# An antibody Fv against a HicA-family toxin

The target is a HicA-family addiction module toxin from unclassified Candidatus Melainabacteria, possibly one domain of it: MTSIEKLTNKILNNQNDVKINELIKFMEYHGFTYRIGSKGHYIFRKGEKRVGAAVDHPSKRVKSFYVKDCIKMIQEK

The starting binder is an antibody Fv: VH: EVQLVESGGGLVKPGGSLRLSCAASGYTISEDVTHWVRQAPGKGLEWIGYIYDFLDIRHYNEKFKTRFTISVDKAKNSAYLQMNSLRAEDTAVYYCTRLSDDGFDFAYWGQGTLVTVSS VL: DIQMTQSPSSLSASVGDRVTITCRASEDIYNELAWYQQKPGKVPKLLIYDATNLDTGVPSRFSGTGSGTDYTLTISSLQPEDVATYFCQQSPGKVWTFGQGTKLEIK

Predicted complex (target, then binder):
Amino acid sequence: MTSIEKLTNKILNNQNDVKINELIKFMEYHGFTYRIGSKGHYIFRKGEKRVGAAVDHPSKRVKSFYVKDCIKMIQEK
Amino acid sequence: EVQLVESGGGLVKPGGSLRLSCAASGYTISEDVTHWVRQAPGKGLEWIGYIYDFLDIRHYNEKFKTRFTISVDKAKNSAYLQMNSLRAEDTAVYYCTRLSDDGFDFAYWGQGTLVTVSS
Amino acid sequence: DIQMTQSPSSLSASVGDRVTITCRASEDIYNELAWYQQKPGKVPKLLIYDATNLDTGVPSRFSGTGSGTDYTLTISSLQPEDVATYFCQQSPGKVWTFGQGTKLEIK
Repeated sequence: MTSIEKLTNKILNNQNDVKINELIKFMEYHGFTYRIGSKGHYIFRKGEKRVGAAVDHPSKRVKSFYVKDCIKMIQEK
Repeated sequence: EVQLVESGGGLVKPGGSLRLSCAASGYTISEDVTHWVRQAPGKGLEWIGYIYDFLDIRHYNEKFKTRFTISVDKAKNSAYLQMNSLRAEDTAVYYCTRLSDDGFDFAYWGQGTLVTVSS
Repeated sequence: DIQMTQSPSSLSASVGDRVTITCRASEDIYNELAWYQQKPGKVPKLLIYDATNLDTGVPSRFSGTGSGTDYTLTISSLQPEDVATYFCQQSPGKVWTFGQGTKLEIK
């Protein structure tokens, strides 16, 4: 099982324990790039697809609803 | 409120180095993104790069990547631009900036500090 | 990197004139474009964000339009205090890029 397969399984099965660096790797694997706005607000983009997520300080975690939004954006089409 | 104050500009000879400072108040600089932008006299704006210290992320305009380094000192609530191997074309006013709370536009600017590179 | 091309590089107009400044991006920027005003001797000031939204305190004679790669800043009736250099800036790219600027003067 590859490291990306393990990460994918984690994110799909445990959306309450995702760190921002893990989400970034997951989104990049699916062809997204990111920008960082104020207060740790991320925007991921792939063409017309656009989705946001905020990192929690100091935990470096991402709230599950952002993770769900990212998964939905990957799956659209 | 949010304020940014640059300092450390001055006259330096070609090949020299200079470190600029950006003192932040009204927010915690290590938990946000700080950008550097410059403007040569009578010229346009040029983005240099940013630091997001919380995650140890730095991103540079490729033009500057080998000569310029951005850092943060949490204790002083300050960011720095280290400039090495300076050239005459680096003569400019240097700004530290912060994005708006909800966007990717530069809403907060310091007053700027002038760097002059000349023999 | 997304290139931003402004035109014209300078212009001169009379008080009361309608002024337009254009900005072209090298690829679609999805209306993620800002306009800045820089008066002589001052720091840049945000005028418009997301192509069309006026920042707080910006006079209503300023407006932004456009989509895709082509964007326009309009001053409906030029005032003496509008003497400045105007810059566009894109945000969806991996780096921030500015247009080269448009210097606006009064005849």

The site centers on the target's strands and loops from T33 to R50, flanked by the H57–K60 loop and helix residue I20. It mixes nonpolar side chains, such as I36 and I43, with basic R35, K39, R45 and R50. Binder residues are marked heavy or light, and numbering runs sequentially along each chain.

All structures and effects here come from computation, not from experiment.

## The basic patch and the tyrosines

In trial 1, modeling suggests that with light E32V the binder loses affinity relative to the starting design. The glutamate forms salt bridges with target R35, R45 and R50, whereas valine merely rests against R45. This arginine cluster appears to need a countercharge.

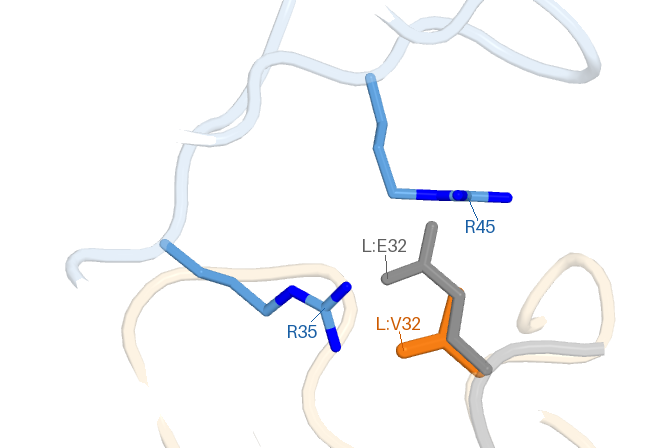
Light E32V near target R35 and R45, with the old binder laid onto the new pose, the old side chain gray, the new one orange and target residues blue. The close-ups each come from a single predicted structure, whose polar contacts are dashed; only those that persist from model to model count as bonds in the text.

Trial 2, heavy I57E, is predicted to bind far more strongly than the starting design and becomes the current lead. Isoleucine touches only target I36. Glutamate keeps that contact, lies against Y34 and hydrogen-bonds to Y34 and Y42. Its carboxylate probably suits the tyrosine hydroxyls, which a hydrocarbon cannot satisfy.

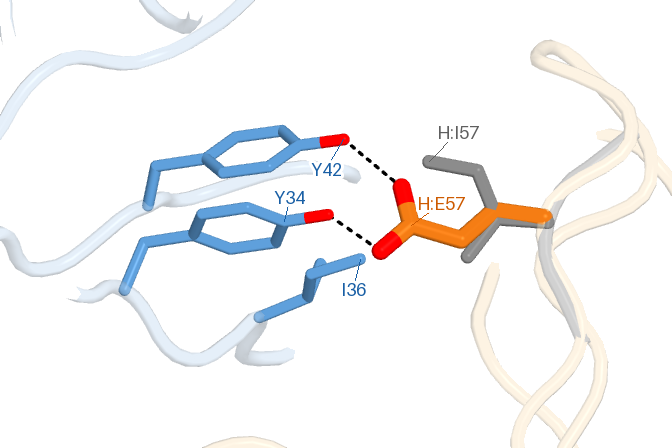
Heavy I57E with target Y34, I36 and Y42.

## Around the central strand

In trial 3, heavy D32T + Y52F + F104D with light P92R decreases predicted affinity, and the lead stands. Heavy T32 loses the hydrogen bond to the target's K39 backbone, and heavy F52 the one to H57. Heavy D104 pairs with target R35 but gives up I36, G37 and I43. Light R92 makes backbone hydrogen bonds yet brings positive charge near target R45. Any of these costs could contribute.

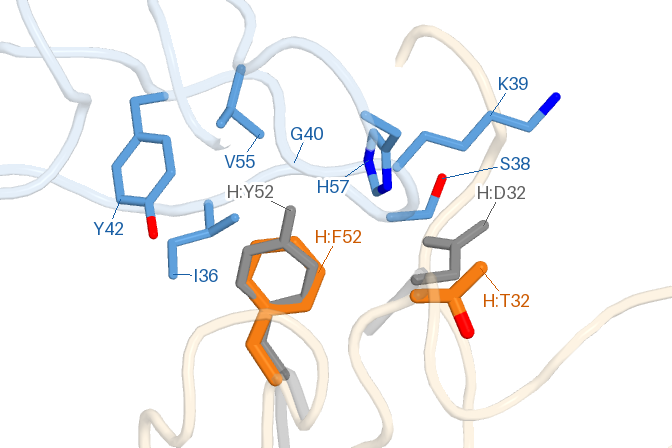
Heavy Y52F and D32T with target I36, S38, K39, G40, Y42 and H57.

The computed outcome of heavy V33R + L55Y, trial 4, is a large loss. In the lead, heavy V33 meets target I36, and heavy L55 meets I20, Y42 and K60. The variant cannot be placed reliably, so crowding by the larger side chains is only a conjecture.

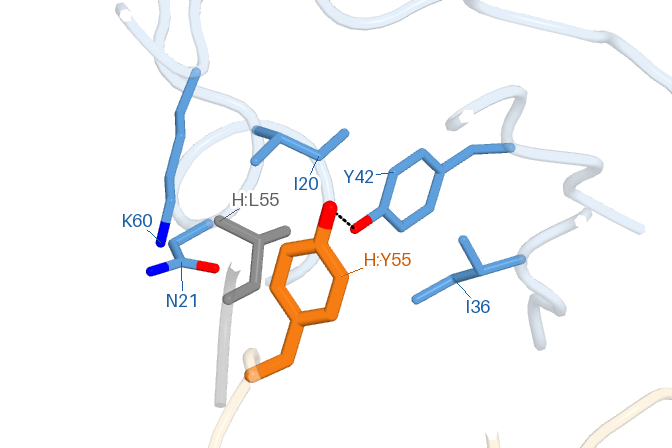
Heavy L55Y with target I20, N21, I36, Y42 and K60.

## The heavy CDR2 loop

Modeling of trial 5 suggests that heavy F54V weakens binding. Phenylalanine spans target H57, P58 and K60, while valine reaches only H57, and heavy Y52 also loses its hydrogen bond there. A broad ring seems better able to cover this loop.

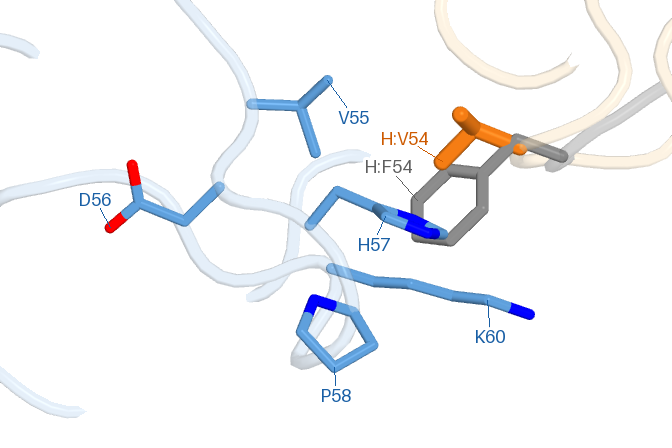
Heavy F54V beside the target loop from V55 to K60.

Trial 6, heavy L55I, is about equivalent to the current lead in predicted affinity and is not kept. Isoleucine retains target I20 and K60 but leaves Y42, while heavy H59 gains a hydrogen bond to Y34. Either aliphatic shape appears acceptable.

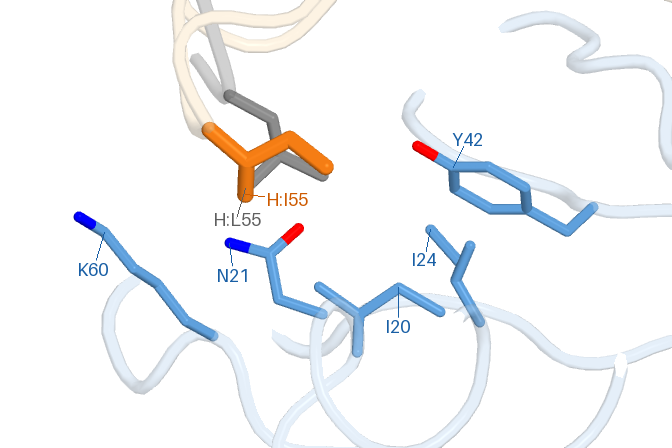
Heavy L55I with target I20, N21, I24, Y42 and K60.

In trial 7, heavy Y52S sharply decreases predicted affinity. Tyrosine lies against target I36 and G40 and hydrogen-bonds to H57; serine makes no lasting contact. Heavy E31, D32 and V33 lose contacts too, suggesting that the ring helps seat the neighboring loop.

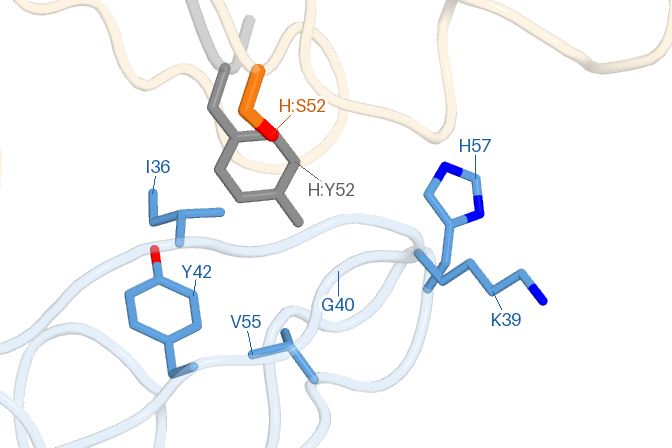
Heavy Y52S with target I36, K39, G40, Y42, V55 and H57.

The predicted outcome of trial 8, heavy E31D + Y52F + L55T with light P92L, is an improvement, and all four mutations enter the current lead. Heavy F52 gives up the hydrogen bond to target H57 but extends to Y42 and V55. Heavy T55 trades nonpolar contacts for a hydrogen bond to Y42, and heavy D31 only grazes the target. Light L92 reaches target R45, and heavy F54 gains a backbone hydrogen bond to K60. Credit cannot be divided, particularly as heavy Y52F also appears in the weaker trial 3.

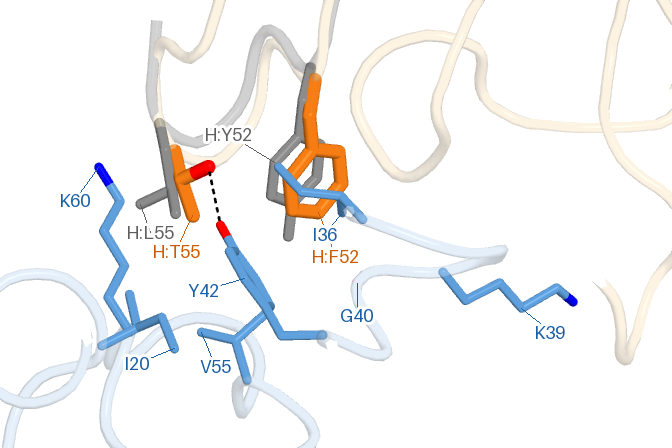
Heavy Y52F and L55T with target I20, I36, G40, Y42, V55 and K60.

## The periphery and the core

For trial 9, modeling suggests that the binder retains its affinity with light T52S. Neither residue holds a contact with the target, which fits the neutral result. The lead is unchanged.

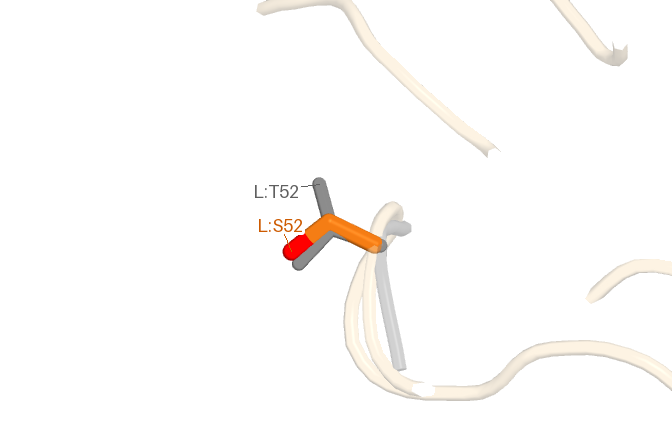
Light T52S, with no target residue close enough to draw.

Trial 10, heavy F52W + L99F with light Y30F + L92I, is predicted to be far weaker than the current lead. Heavy W52 reaches target K39 but leaves Y42 and V55, and heavy T55 loses its hydrogen bond. Heavy F99 and light F30 keep their predecessors' contacts, while light I92 adds a backbone hydrogen bond to target R35. Tryptophan may be too bulky, though it is not tested alone.

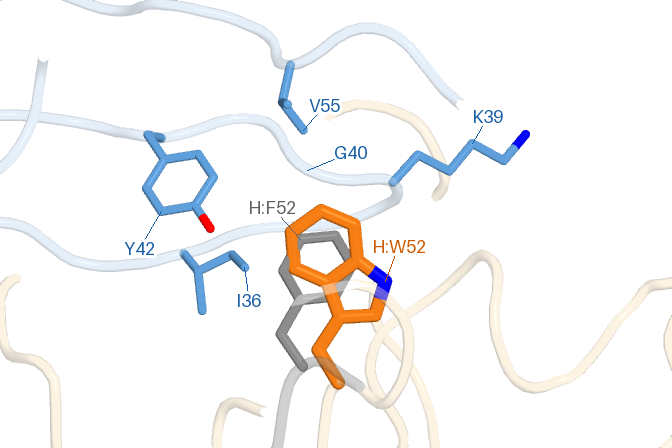
Heavy F52W with target I36, K39, G40, Y42 and V55.

In trial 11, heavy D32G + T55S + R98Y + F104T greatly decreases computed affinity. Heavy Y98 removes a positive charge near target K39 and hydrogen-bonds to the S38 backbone, and heavy S55 still bonds to Y42. However, heavy G32 lets go of K39, and heavy T104 keeps only R35. As in trial 3, heavy positions 32 and 104 change together, so their costs cannot be separated.

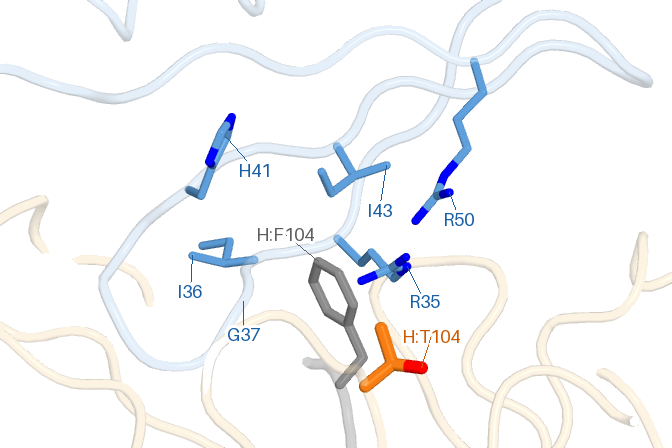
Heavy F104T with target R35, I36, G37, H41, I43 and R50.

## The heavy CDR2 and CDR3 loops

The modeled outcome of heavy Y50L + T55I, trial 12, is a gain, making this the current lead. Heavy L50 only brushes target I36, which tyrosine contacted more fully. Heavy I55 exchanges the Y42 hydrogen bond for nonpolar contact with I20, Y42 and K60. That burial plausibly helps, but isoleucine merely matches leucine in trial 6, and heavy Y50L may share the credit.

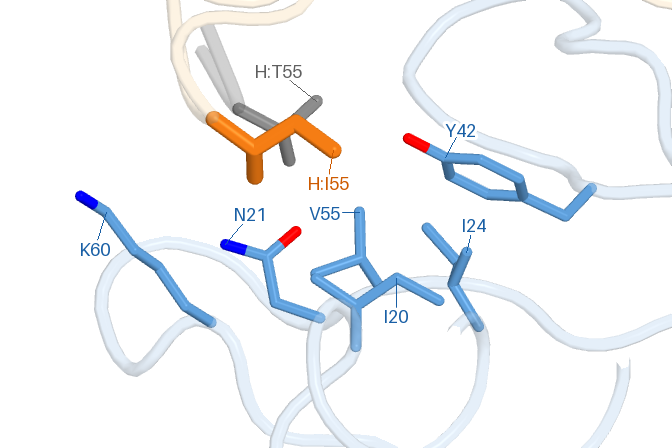
Heavy T55I with target I20, N21, I24, Y42, V55 and K60.

Modeling of trial 13 suggests that heavy F52Y + F54Y + E57V + L99Y costs much affinity. Heavy Y52 and Y99 gain hydrogen bonds to the target's K39 and I36 backbones, respectively. Yet heavy Y52 leaves Y42 and V55, heavy Y54 holds only H57, and heavy V57 loses the hydrogen bonds to Y34 and Y42. Trial 2 makes the missing glutamate a likely contributor.

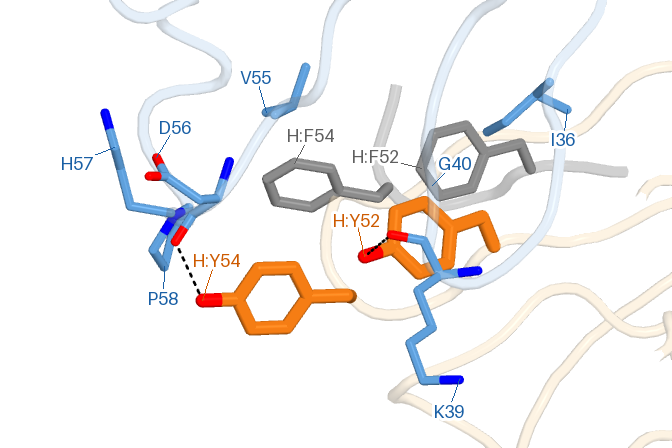
Heavy F52Y and F54Y with target I36, K39, G40, V55, H57 and P58.

Trial 14, heavy V33Y + L99Y + D101E + F104W, is predicted to be much weaker than the current lead. Each mutation enlarges a side chain facing the target's R35–K39 stretch, including heavy D101, which forms a salt bridge with K39. Overfilling is plausible, but no trustworthy binding arrangement emerges to show it.

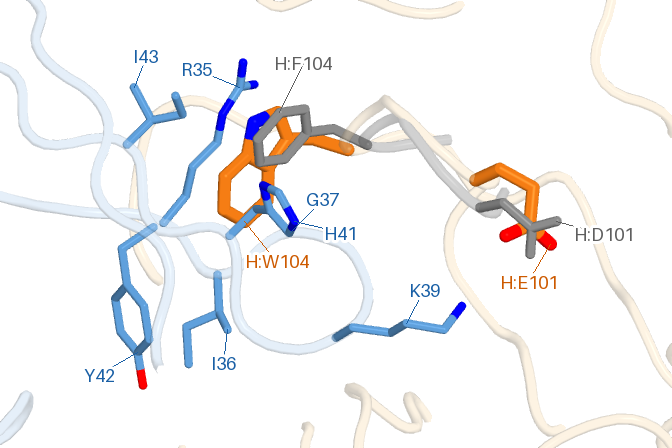
Heavy F104W and D101E, laid onto the earlier design's pose, with target R35, I36, G37, K39 and I43.

In trial 15, heavy L99F decreases predicted affinity and is not kept. Phenylalanine adds target S38 to leucine's contact with G37, while light E32 loses some contact with R35. These shifts do not clearly explain the loss, although every variant with a ring at this position fares worse.

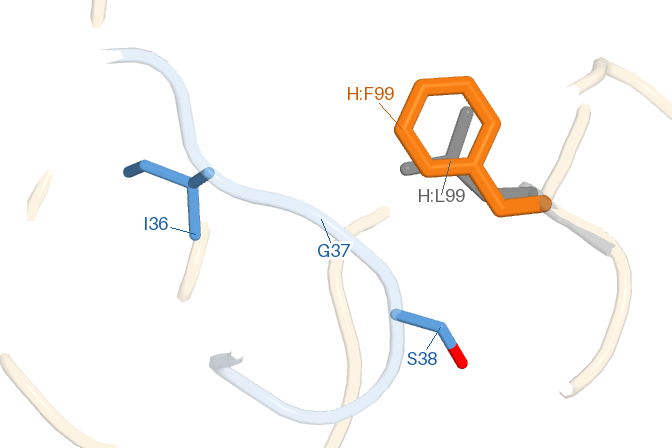
Heavy L99F with target I36, G37 and S38.

## What the target asks of a binder

The best design comes from trial 12. It carries heavy E31D + Y50L + Y52F + L55I + I57E with light P92L, has a confidently modeled interface, and is predicted to bind far more strongly than the start.

Its sequences are: VH: EVQLVESGGGLVKPGGSLRLSCAASGYTISDDVTHWVRQAPGKGLEWIGLIFDFIDERHYNEKFKTRFTISVDKAKNSAYLQMNSLRAEDTAVYYCTRLSDDGFDFAYWGQGTLVTVSS VL: DIQMTQSPSSLSASVGDRVTITCRASEDIYNELAWYQQKPGKVPKLLIYDATNLDTGVPSRFSGTGSGTDYTLTISSLQPEDVATYFCQQSLGKVWTFGQGTKLEIK

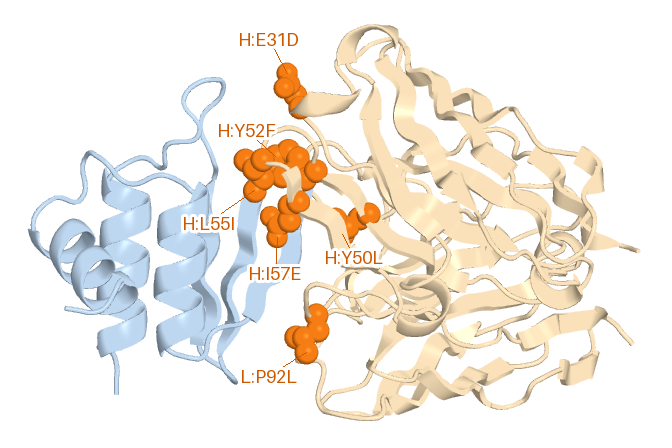
The final complex, with the target pale blue, the binder pale orange and side chains that differ from the start as orange spheres.

The predictions favor glutamate at heavy 57, facing target Y34 and Y42, and at light 32, facing R35, R45 and R50. They favor a ring at heavy 52, over target I36 and G40, and phenylalanine at heavy 54, across the H57–K60 loop. Heavy 55 suits isoleucine or leucine near target I20, though threonine is tolerated.

On evidence from combined mutations only, they also favor keeping heavy D32 and D101 beside target K39, a compact heavy V33 against I36, and heavy F104 over the central strands. The changes to avoid are removing the key glutamates, shrinking the rings, and putting an aromatic in place of heavy L99.